# Designing a minibinder for a phage virion morphogenesis protein

A phenylalanine sits on a loop just ahead of a long helix in our target, a phage virion morphogenesis protein from bacteria. The binding site spans this loop, nearby helices and a set of strands, and the starting design is an 84-residue minibinder.

Target sequence: MLRLEGALTELAEDAKDLEKAGAWQAVSVVLSDEFESLFEAQGGHRGPRWSRLSPVTVKQRTKKNLTPIRIGWATGRMATSLIEPTHPEAFELRTPNLFVRGTSVNARGVAYPAIFEAGRHGRQPPRPIVGRLFRTGNTRTAELIAEAVEEKVFKSLKGGGG

Starting binder: LRELIIRSLIDNARRLAEYYSRGGLPMPLYVPENVGDIEDLKIAERFFRKKAEAAPSEEAREMWRRGAEEAERLIRELEREERR

Folding the sequences together gives this model.
Amino acid sequence: MLRLEGALTELAEDAKDLEKAGAWQAVSVVLSDEFESLFEAQGGHRGPRWSRLSPVTVKQRTKKNLTPIRIGWATGRMATSLIEPTHPEAFELRTPNLFVRGTSVNARGVAYPAIFEAGRHGRQPPRPIVGRLFRTGNTRTAELIAEAVEEKVFKSLKGGGG
Amino acid sequence: LRELIIRSLIDNARRLAEYYSRGGLPMPLYVPENVGDIEDLKIAERFFRKKAEAAPSEEAREMWRRGAEEAERLIRELEREERR
Repeated sequence: MLRLEGALTELAEDAKDLEKAGAWQAVSVVLSDEFESLFEAQGGHRGPRWSRLSPVTVKQRTKKNLTPIRIGWATGRMATSLIEPTHPEAFELRTPNLFVRGTSVNARGVAYPAIFEAGRHGRQPPRPIVGRLFRTGNTRTAELIAEAVEEKVFKSLKGGGG
Repeated sequence: LRELIIRSLIDNARRLAEYYSRGGLPMPLYVPENVGDIEDLKIAERFFRKKAEAAPSEEAREMWRRGAEEAERLIRELEREERR
């Protein structure tokens, strides 16, 4: 079993530590910009805008004396925690080959971002965040991330010169 | 490299959507960017367990523990594949 692509092997060796190459910092910036654009457009970035709360839903919650869904408040905390990785409820983990970015925003034991993303059958439509940015119908966010990683990998190969 | 990164990101987003559609549990949003090796996953597990230890409430602690348990599950899955 002969190696047919020596260039691929060299790329793999230099890409073993994407954090050292600066790839994850570049990815973090792209994600912050993409999340900000998404929330500023209320979902209308890389796809159609998110659904609004119906007047009936708002009225029902008020009638039952339920705590109003603090969509604006919880959404604002969630948005900030996704846009700013230094936010107390944000988390970002960078290892040599793994990047994790997310939010720990929680409303009384409910993972609000998961419900926002997926919706609830019969109660709330989906409002995709991750599904919007990384959908098959618009790969631009994924392309920006891949370009950032590729640029840092190639710069690391050139700087390693040998 | 670019095509592989793009495919990985789209597949990861699909996996997360499937997880949430099955009635998602209260947990931190977790978005793996690529298939890390076992060592990267061990780092992630340790990270989540440290977050759980420092968590200010039992609800926050449980969310971080679930993140650690998912990383541990992936490690065991990869270890089984290597031994086959």

Every structure and binding outcome here comes from computation, and none from experiment. Each variant mutates the working design, the best binder so far, and is compared with it.

## The binder's strand and helices

Binder Leu16, in helix 1, grazes target Val130, and loop residue Leu29 grazes target Arg101 and Val130. The binder's strand residue Glu33 has no steady partner. What does Leu16Ser/Leu29Asn/Glu33Asp do?

Prediction: The modelled interface deteriorates, with no reliable placement of the binder. Losing two leucines may remove useful nonpolar surface, though the mutations cannot be judged separately.

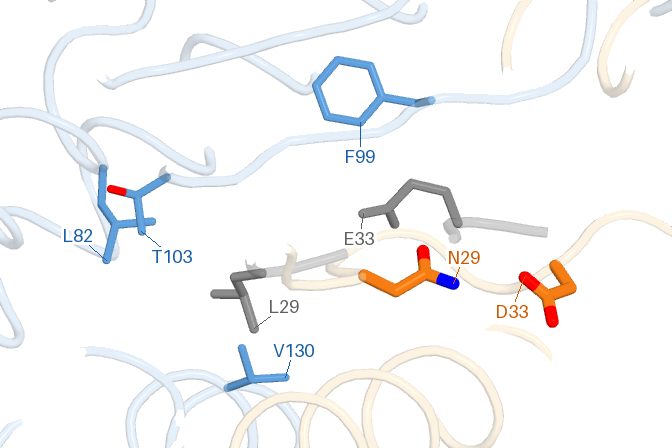
Leu29Asn and Glu33Asp overlaid on the earlier pose near target Phe99, Thr103 and Val130, with old side chains gray, new ones orange and target residues blue. In every panel, a dashed line is a polar contact in that particular model; some don't hold up in repeat predictions, and the text doesn't count them.

In the binder's three helices, Ala13 rests on target Phe134, Phe48 on Phe91 and Glu59 on Gly109. How does Ala13Val/Phe48Gln/Glu59Gln fare?

Prediction: It scores far below the working design and has no dependable pose. Valine could crowd target Phe134, or glutamine could be a poor substitute for an aromatic ring.

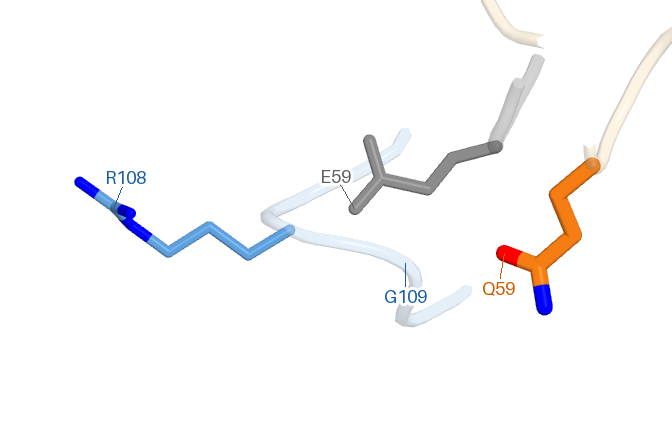
Glu59Gln overlaid on the earlier pose beside target Arg108 and Gly109.

Binder Asp40, in helix 2, hydrogen-bonds to target Thr95 and the Asn97 backbone and touches Leu98. What if it lengthens while lightly engaged Leu29 becomes aromatic, in Leu29Phe/Asp40Glu?

Prediction: The variant is predicted to bind more weakly, and its position is uncertain. Glutamate keeps the charge but may overshoot the hydrogen-bond partners; the phenylalanine could also be responsible.

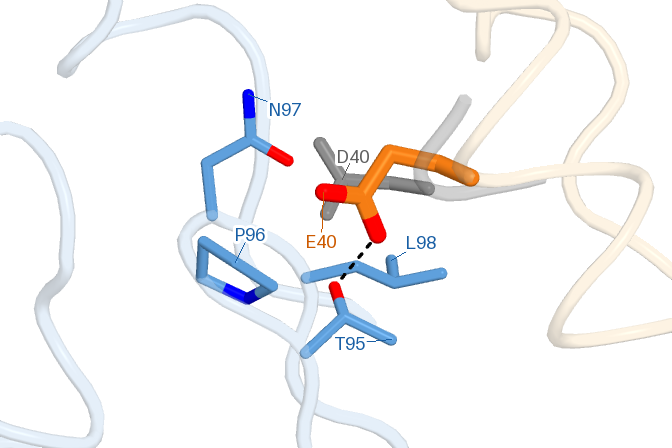
Asp40Glu beside target Thr95, Pro96, Asn97 and Leu98.

## Helix 2 against the target's strands

Binder Ile43 leans on target Thr95. Can that position take a charge, as in Ile43Asp?

Prediction: Predicted affinity decreases sharply, and no convincing complex forms in the model. Near target Leu93 and Leu98, a carboxylate would probably shed water without compensation.

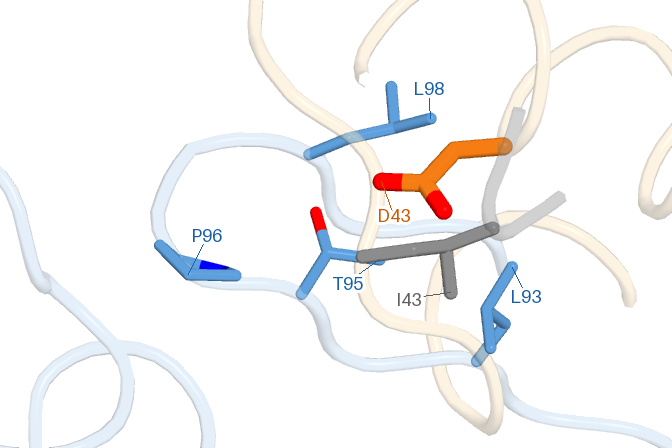
Ile43Asp overlaid on the earlier pose near target Leu93, Thr95 and Leu98.

One turn along, binder Phe47 lies against target Leu93. What follows from Phe47Leu, which stays hydrophobic?

Prediction: The modelled interface deteriorates severely, leaving the pose undefined. The ring's size or flat shape seems to matter, either for the contact or for the binder's own fold.

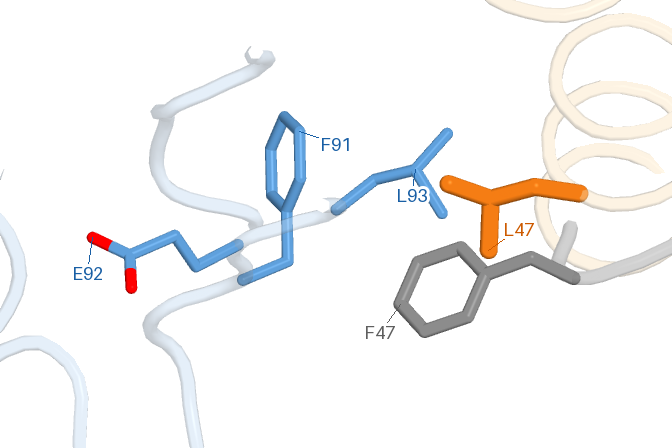
Phe47Leu beside target Phe91, Glu92 and Leu93.

## The strand edge and its surroundings

Binder Val31 brushes target Phe99 and Val100, Glu33 lacks a steady contact, and Met63 in helix 3 touches target Ser104 and Asn106. What comes of Val31Trp/Glu33Ile/Met63Ser?

Prediction: The variant scores above the working design and replaces it. The pose shifts: Trp31 meets target Val130 and Phe134, Ile33 meets Trp24, Phe99 and Ile145, and Ser63 only skims Ala111. Binder residues 31 and 33 now form backbone hydrogen bonds with target Arg101 and Phe99, respectively. Strand pairing backed by nonpolar side chains plausibly explains the gain, but no single mutation can claim it.

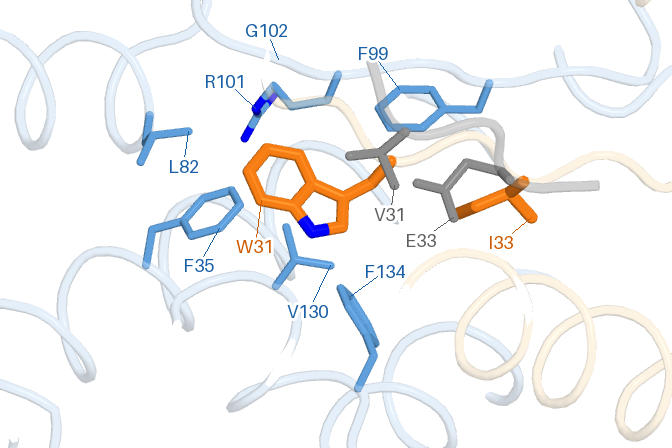
Val31Trp and Glu33Ile near target Phe99, Arg101, Val130 and Phe134.

In this pose, binder Asp40 still hydrogen-bonds to target Thr95 and touches Asn97 and Leu98. How does Asp40Thr compare?

Prediction: It is expected to bind much more weakly. Thr40 touches target Thr95 and Leu98 and hydrogen-bonds to Asn97 instead, while binder Gly36 loses its backbone bond to Asn97. Aspartate's particular geometry may keep these neighboring segments aligned.

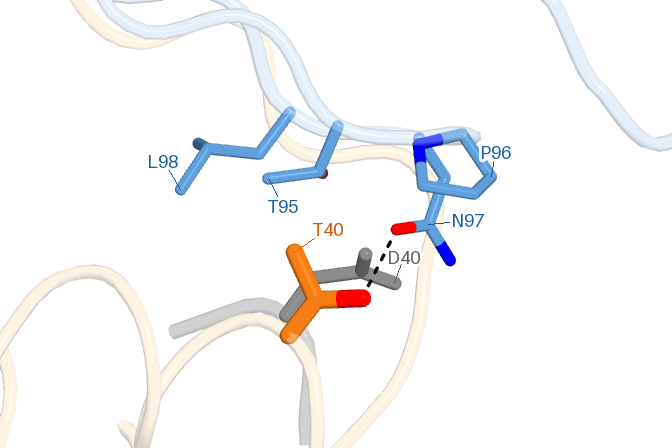
Asp40Thr beside target Thr95, Asn97 and Leu98.

Binder Arg2, in helix 1, lies along target Ala146 and Glu150 and forms a salt bridge with Glu147. Phe47 now contacts target Phe91 as well as Leu93. What does Arg2Phe/Phe47Leu bring?

Prediction: Predicted affinity decreases greatly, with no trustworthy pose. Phenylalanine cannot form a salt bridge, but Phe47Leu was already costly alone, so the effect of Arg2Phe is unresolved.

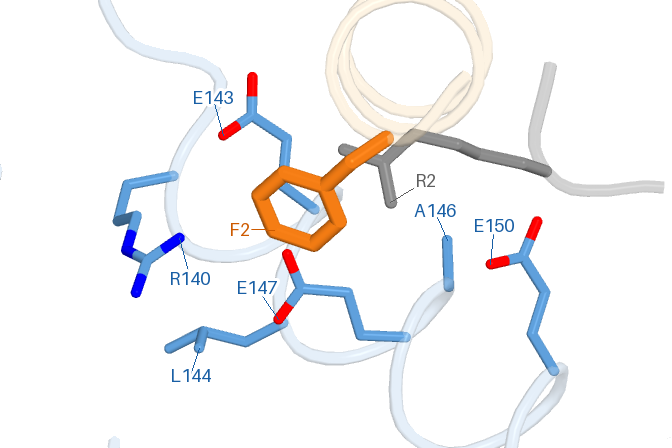
Arg2Phe overlaid on the earlier pose near target Ala146, Glu147 and Glu150.

Binder Leu1 makes glancing contact with target Val153, as does strand residue Pro32 with Leu98, Phe99 and Val100. What is the effect of Leu1Ala/Pro32Met?

Prediction: The modelled interface improves, and both mutations join the working design. Ala1 has no steady partner, Met32 settles on target Val100, and Trp31 gains target Leu31, Phe99 and Ile145, although Ile33 loses its packing on Phe99. Proline lacks a backbone NH and suits strands poorly, so its removal may help, but it is not tested alone.

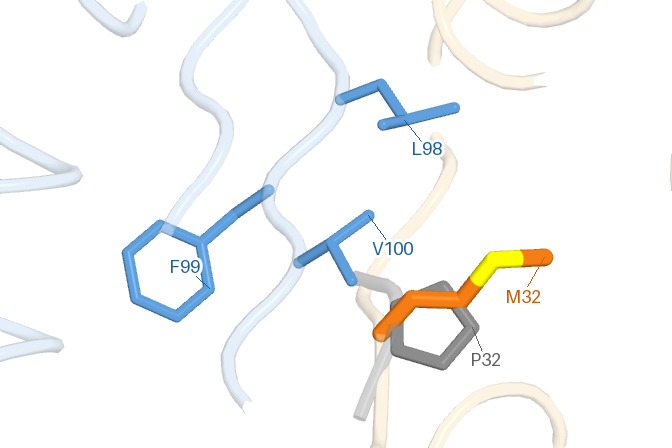
Pro32Met beside target Leu98, Phe99 and Val100.

Binder Leu29 now nestles among target Pro113, Glu117, Ile129 and Val130, with a backbone hydrogen bond to Thr103. Asp40 bonds to target Thr95 and the Asn97 backbone. How does Leu29Asp/Asp40Arg turn out?

Prediction: It scores far below the working design, and the binder cannot be placed with confidence. Asp29 would bring negative charge to a largely nonpolar patch beside target Glu117, while Arg40 cannot accept hydrogen bonds as aspartate does. Either could account for the drop.

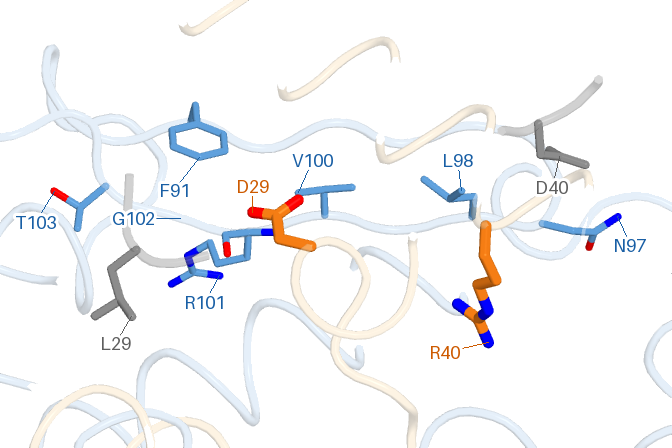
Leu29Asp and Asp40Arg overlaid on the earlier pose near target Asn97, Leu98 and Thr103.

## The pocket beside target Phe134

Binder Trp31 contacts target Leu31, Phe99, Val130, Phe134 and Ile145. What happens with Trp31Val, which restores the starting residue?

Prediction: Predicted affinity increases greatly, and this becomes the working design. Val31 keeps target Leu31, Val130 and Phe134 and the backbone bond to Arg101. In helix 1, Ile5 gains target Val149, Ile6 gains Ala146 and Leu16 gains Glu117. The smaller side chain probably lets that helix seat more closely, which suggests that the earlier triple mutation gained despite its tryptophan.

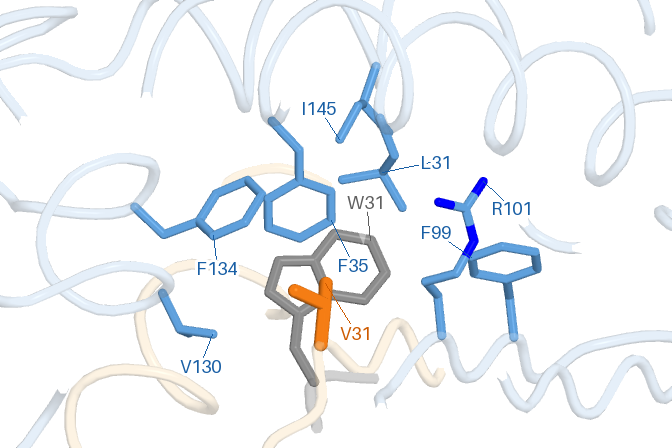
Trp31Val among target Leu31, Phe99, Val130, Phe134 and Ile145.

With binder Val31 tucked against target Leu31, Val130 and Phe134, what does Val31Lys do?

Prediction: The variant is predicted to bind far more weakly. Lys31 keeps the backbone bond and touches target Val130 and Phe134, but loses Leu31. The pose shifts, and helix 1 loses packing on target Ala146, Val149 and Glu150. A long, charged side chain appears ill suited to this compact, oily pocket.

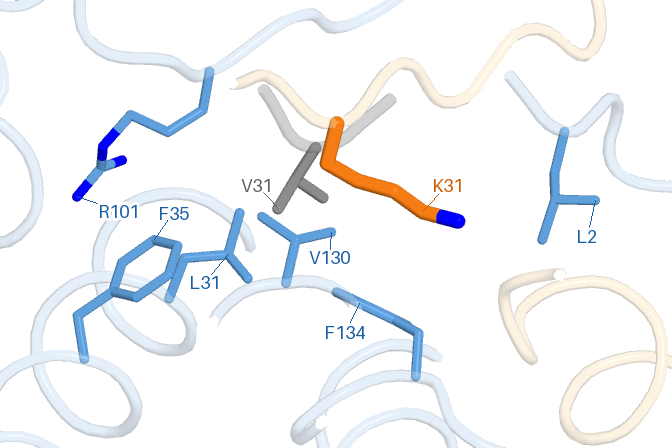
Val31Lys near target Leu31, Arg101, Val130 and Phe134.

## Helix 1 and the strand's flanks

Binder Leu4, near the start of helix 1, touches target Leu8. Is there room for a charge here, with Leu4Lys?

Prediction: The modelled interface deteriorates. Lys4 finds no steady partner, and binder Leu16 comes away from target Val130. The leucine pair seems to help anchor the helix.

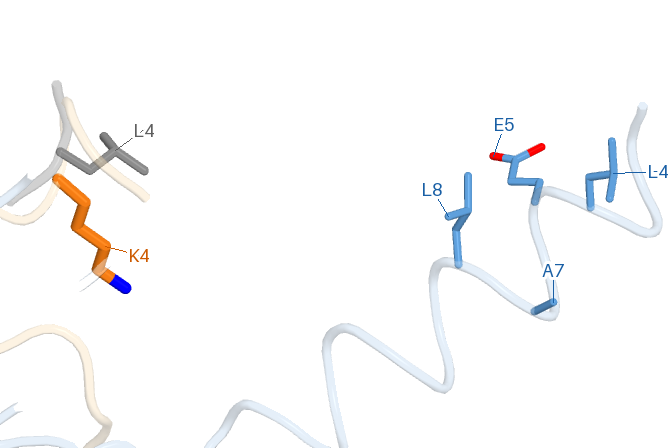
Binder Leu4Lys near target Leu4, Glu5, Ala7 and Leu8.

Binder Met32 covers target Leu98 and Val100, while Ser63 skims Gly109 and Ala111. Where does Met32Val/Ser63Phe land?

Prediction: It scores below the working design. Val32 reaches only target Val100, and Phe63 meets Ser104 and Asn106. Binder Leu16 loses target Glu117 and Val130, and Pro26 loses Ile115. Shorter reach at 32 or added bulk at 63 could be the cause.

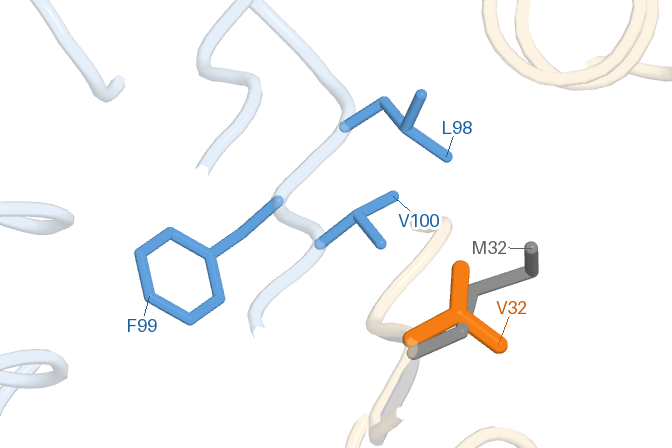
Met32Val beside target Leu98, Phe99 and Val100.

Binder Leu29 fills the patch around target Pro113 and Ile129, Ile33 contacts Trp24 and Phe99, and Ile43 contacts Leu93 and Thr95. What results from Leu29Arg/Ile33Asp/Ile43Leu?

Prediction: Predicted affinity decreases steeply, and no credible pose emerges. Two charges on mostly nonpolar surfaces are the likeliest reason, though the change of shape at 43 may contribute.

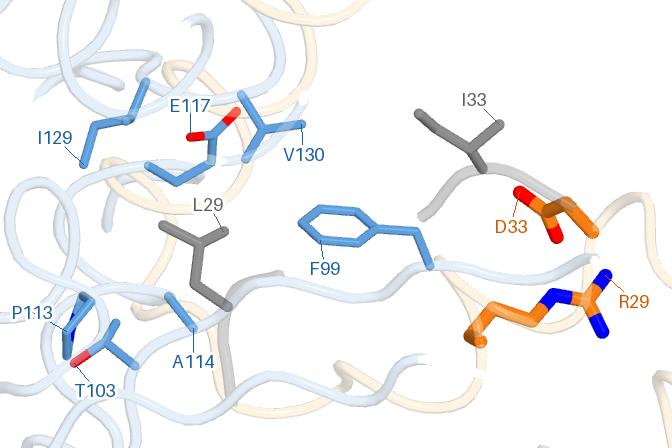
Leu29Arg and Ile33Asp overlaid on the earlier pose near target Phe99, Pro113, Glu117 and Ile129.

## What this target wants

The best design overall is the one produced by Trp31Val. It differs from the start by Leu1Ala/Pro32Met/Glu33Ile/Met63Ser, scores far above it and has a confidently predicted interface.

Final binder: ARELIIRSLIDNARRLAEYYSRGGLPMPLYVMINVGDIEDLKIAERFFRKKAEAAPSEEARESWRRGAEEAERLIRELEREERR

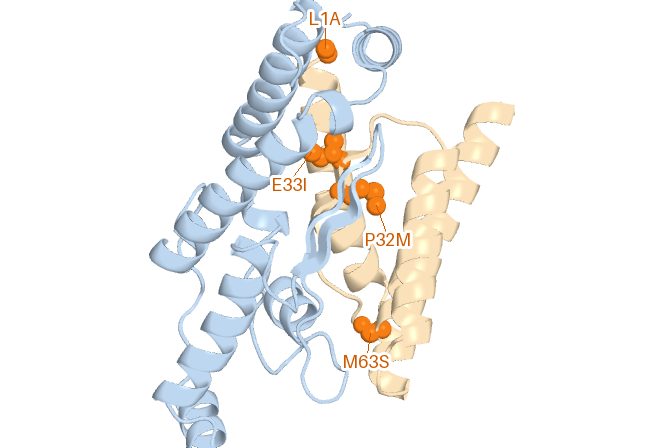
The whole final complex, with the target pale blue, the binder pale orange and side chains that differ from the start as orange spheres.

The predictions favor a binder segment whose backbone pairs with the target at Asn97, Phe99, Arg101 and Thr103. Binder position 31 does best with compact valine, facing target Leu31, Val130 and Phe134. Nonpolar Leu29, Met32 and Ile33 flank it, though the evidence for each comes from combined mutations.

In binder helix 2, the predictions favor Asp40 at the target's Thr95 loop, Ile43 against Leu93 and Thr95, and aromatic Phe47 against Phe91 and Leu93. In helix 1, they favor Leu4 on target Leu8. The best model also lays binder Ile5, Ile6 and Leu9 along the target's long helix, with Arg2 bridging to Glu147 and Glu150, but none of these is tested alone.

The changes to avoid, by these predictions, are lysine at binder positions 4 and 31, tryptophan at 31, threonine at 40, aspartate at 43 and leucine at 47. Charges at 29 and 33 also look unfavorable, with less certainty.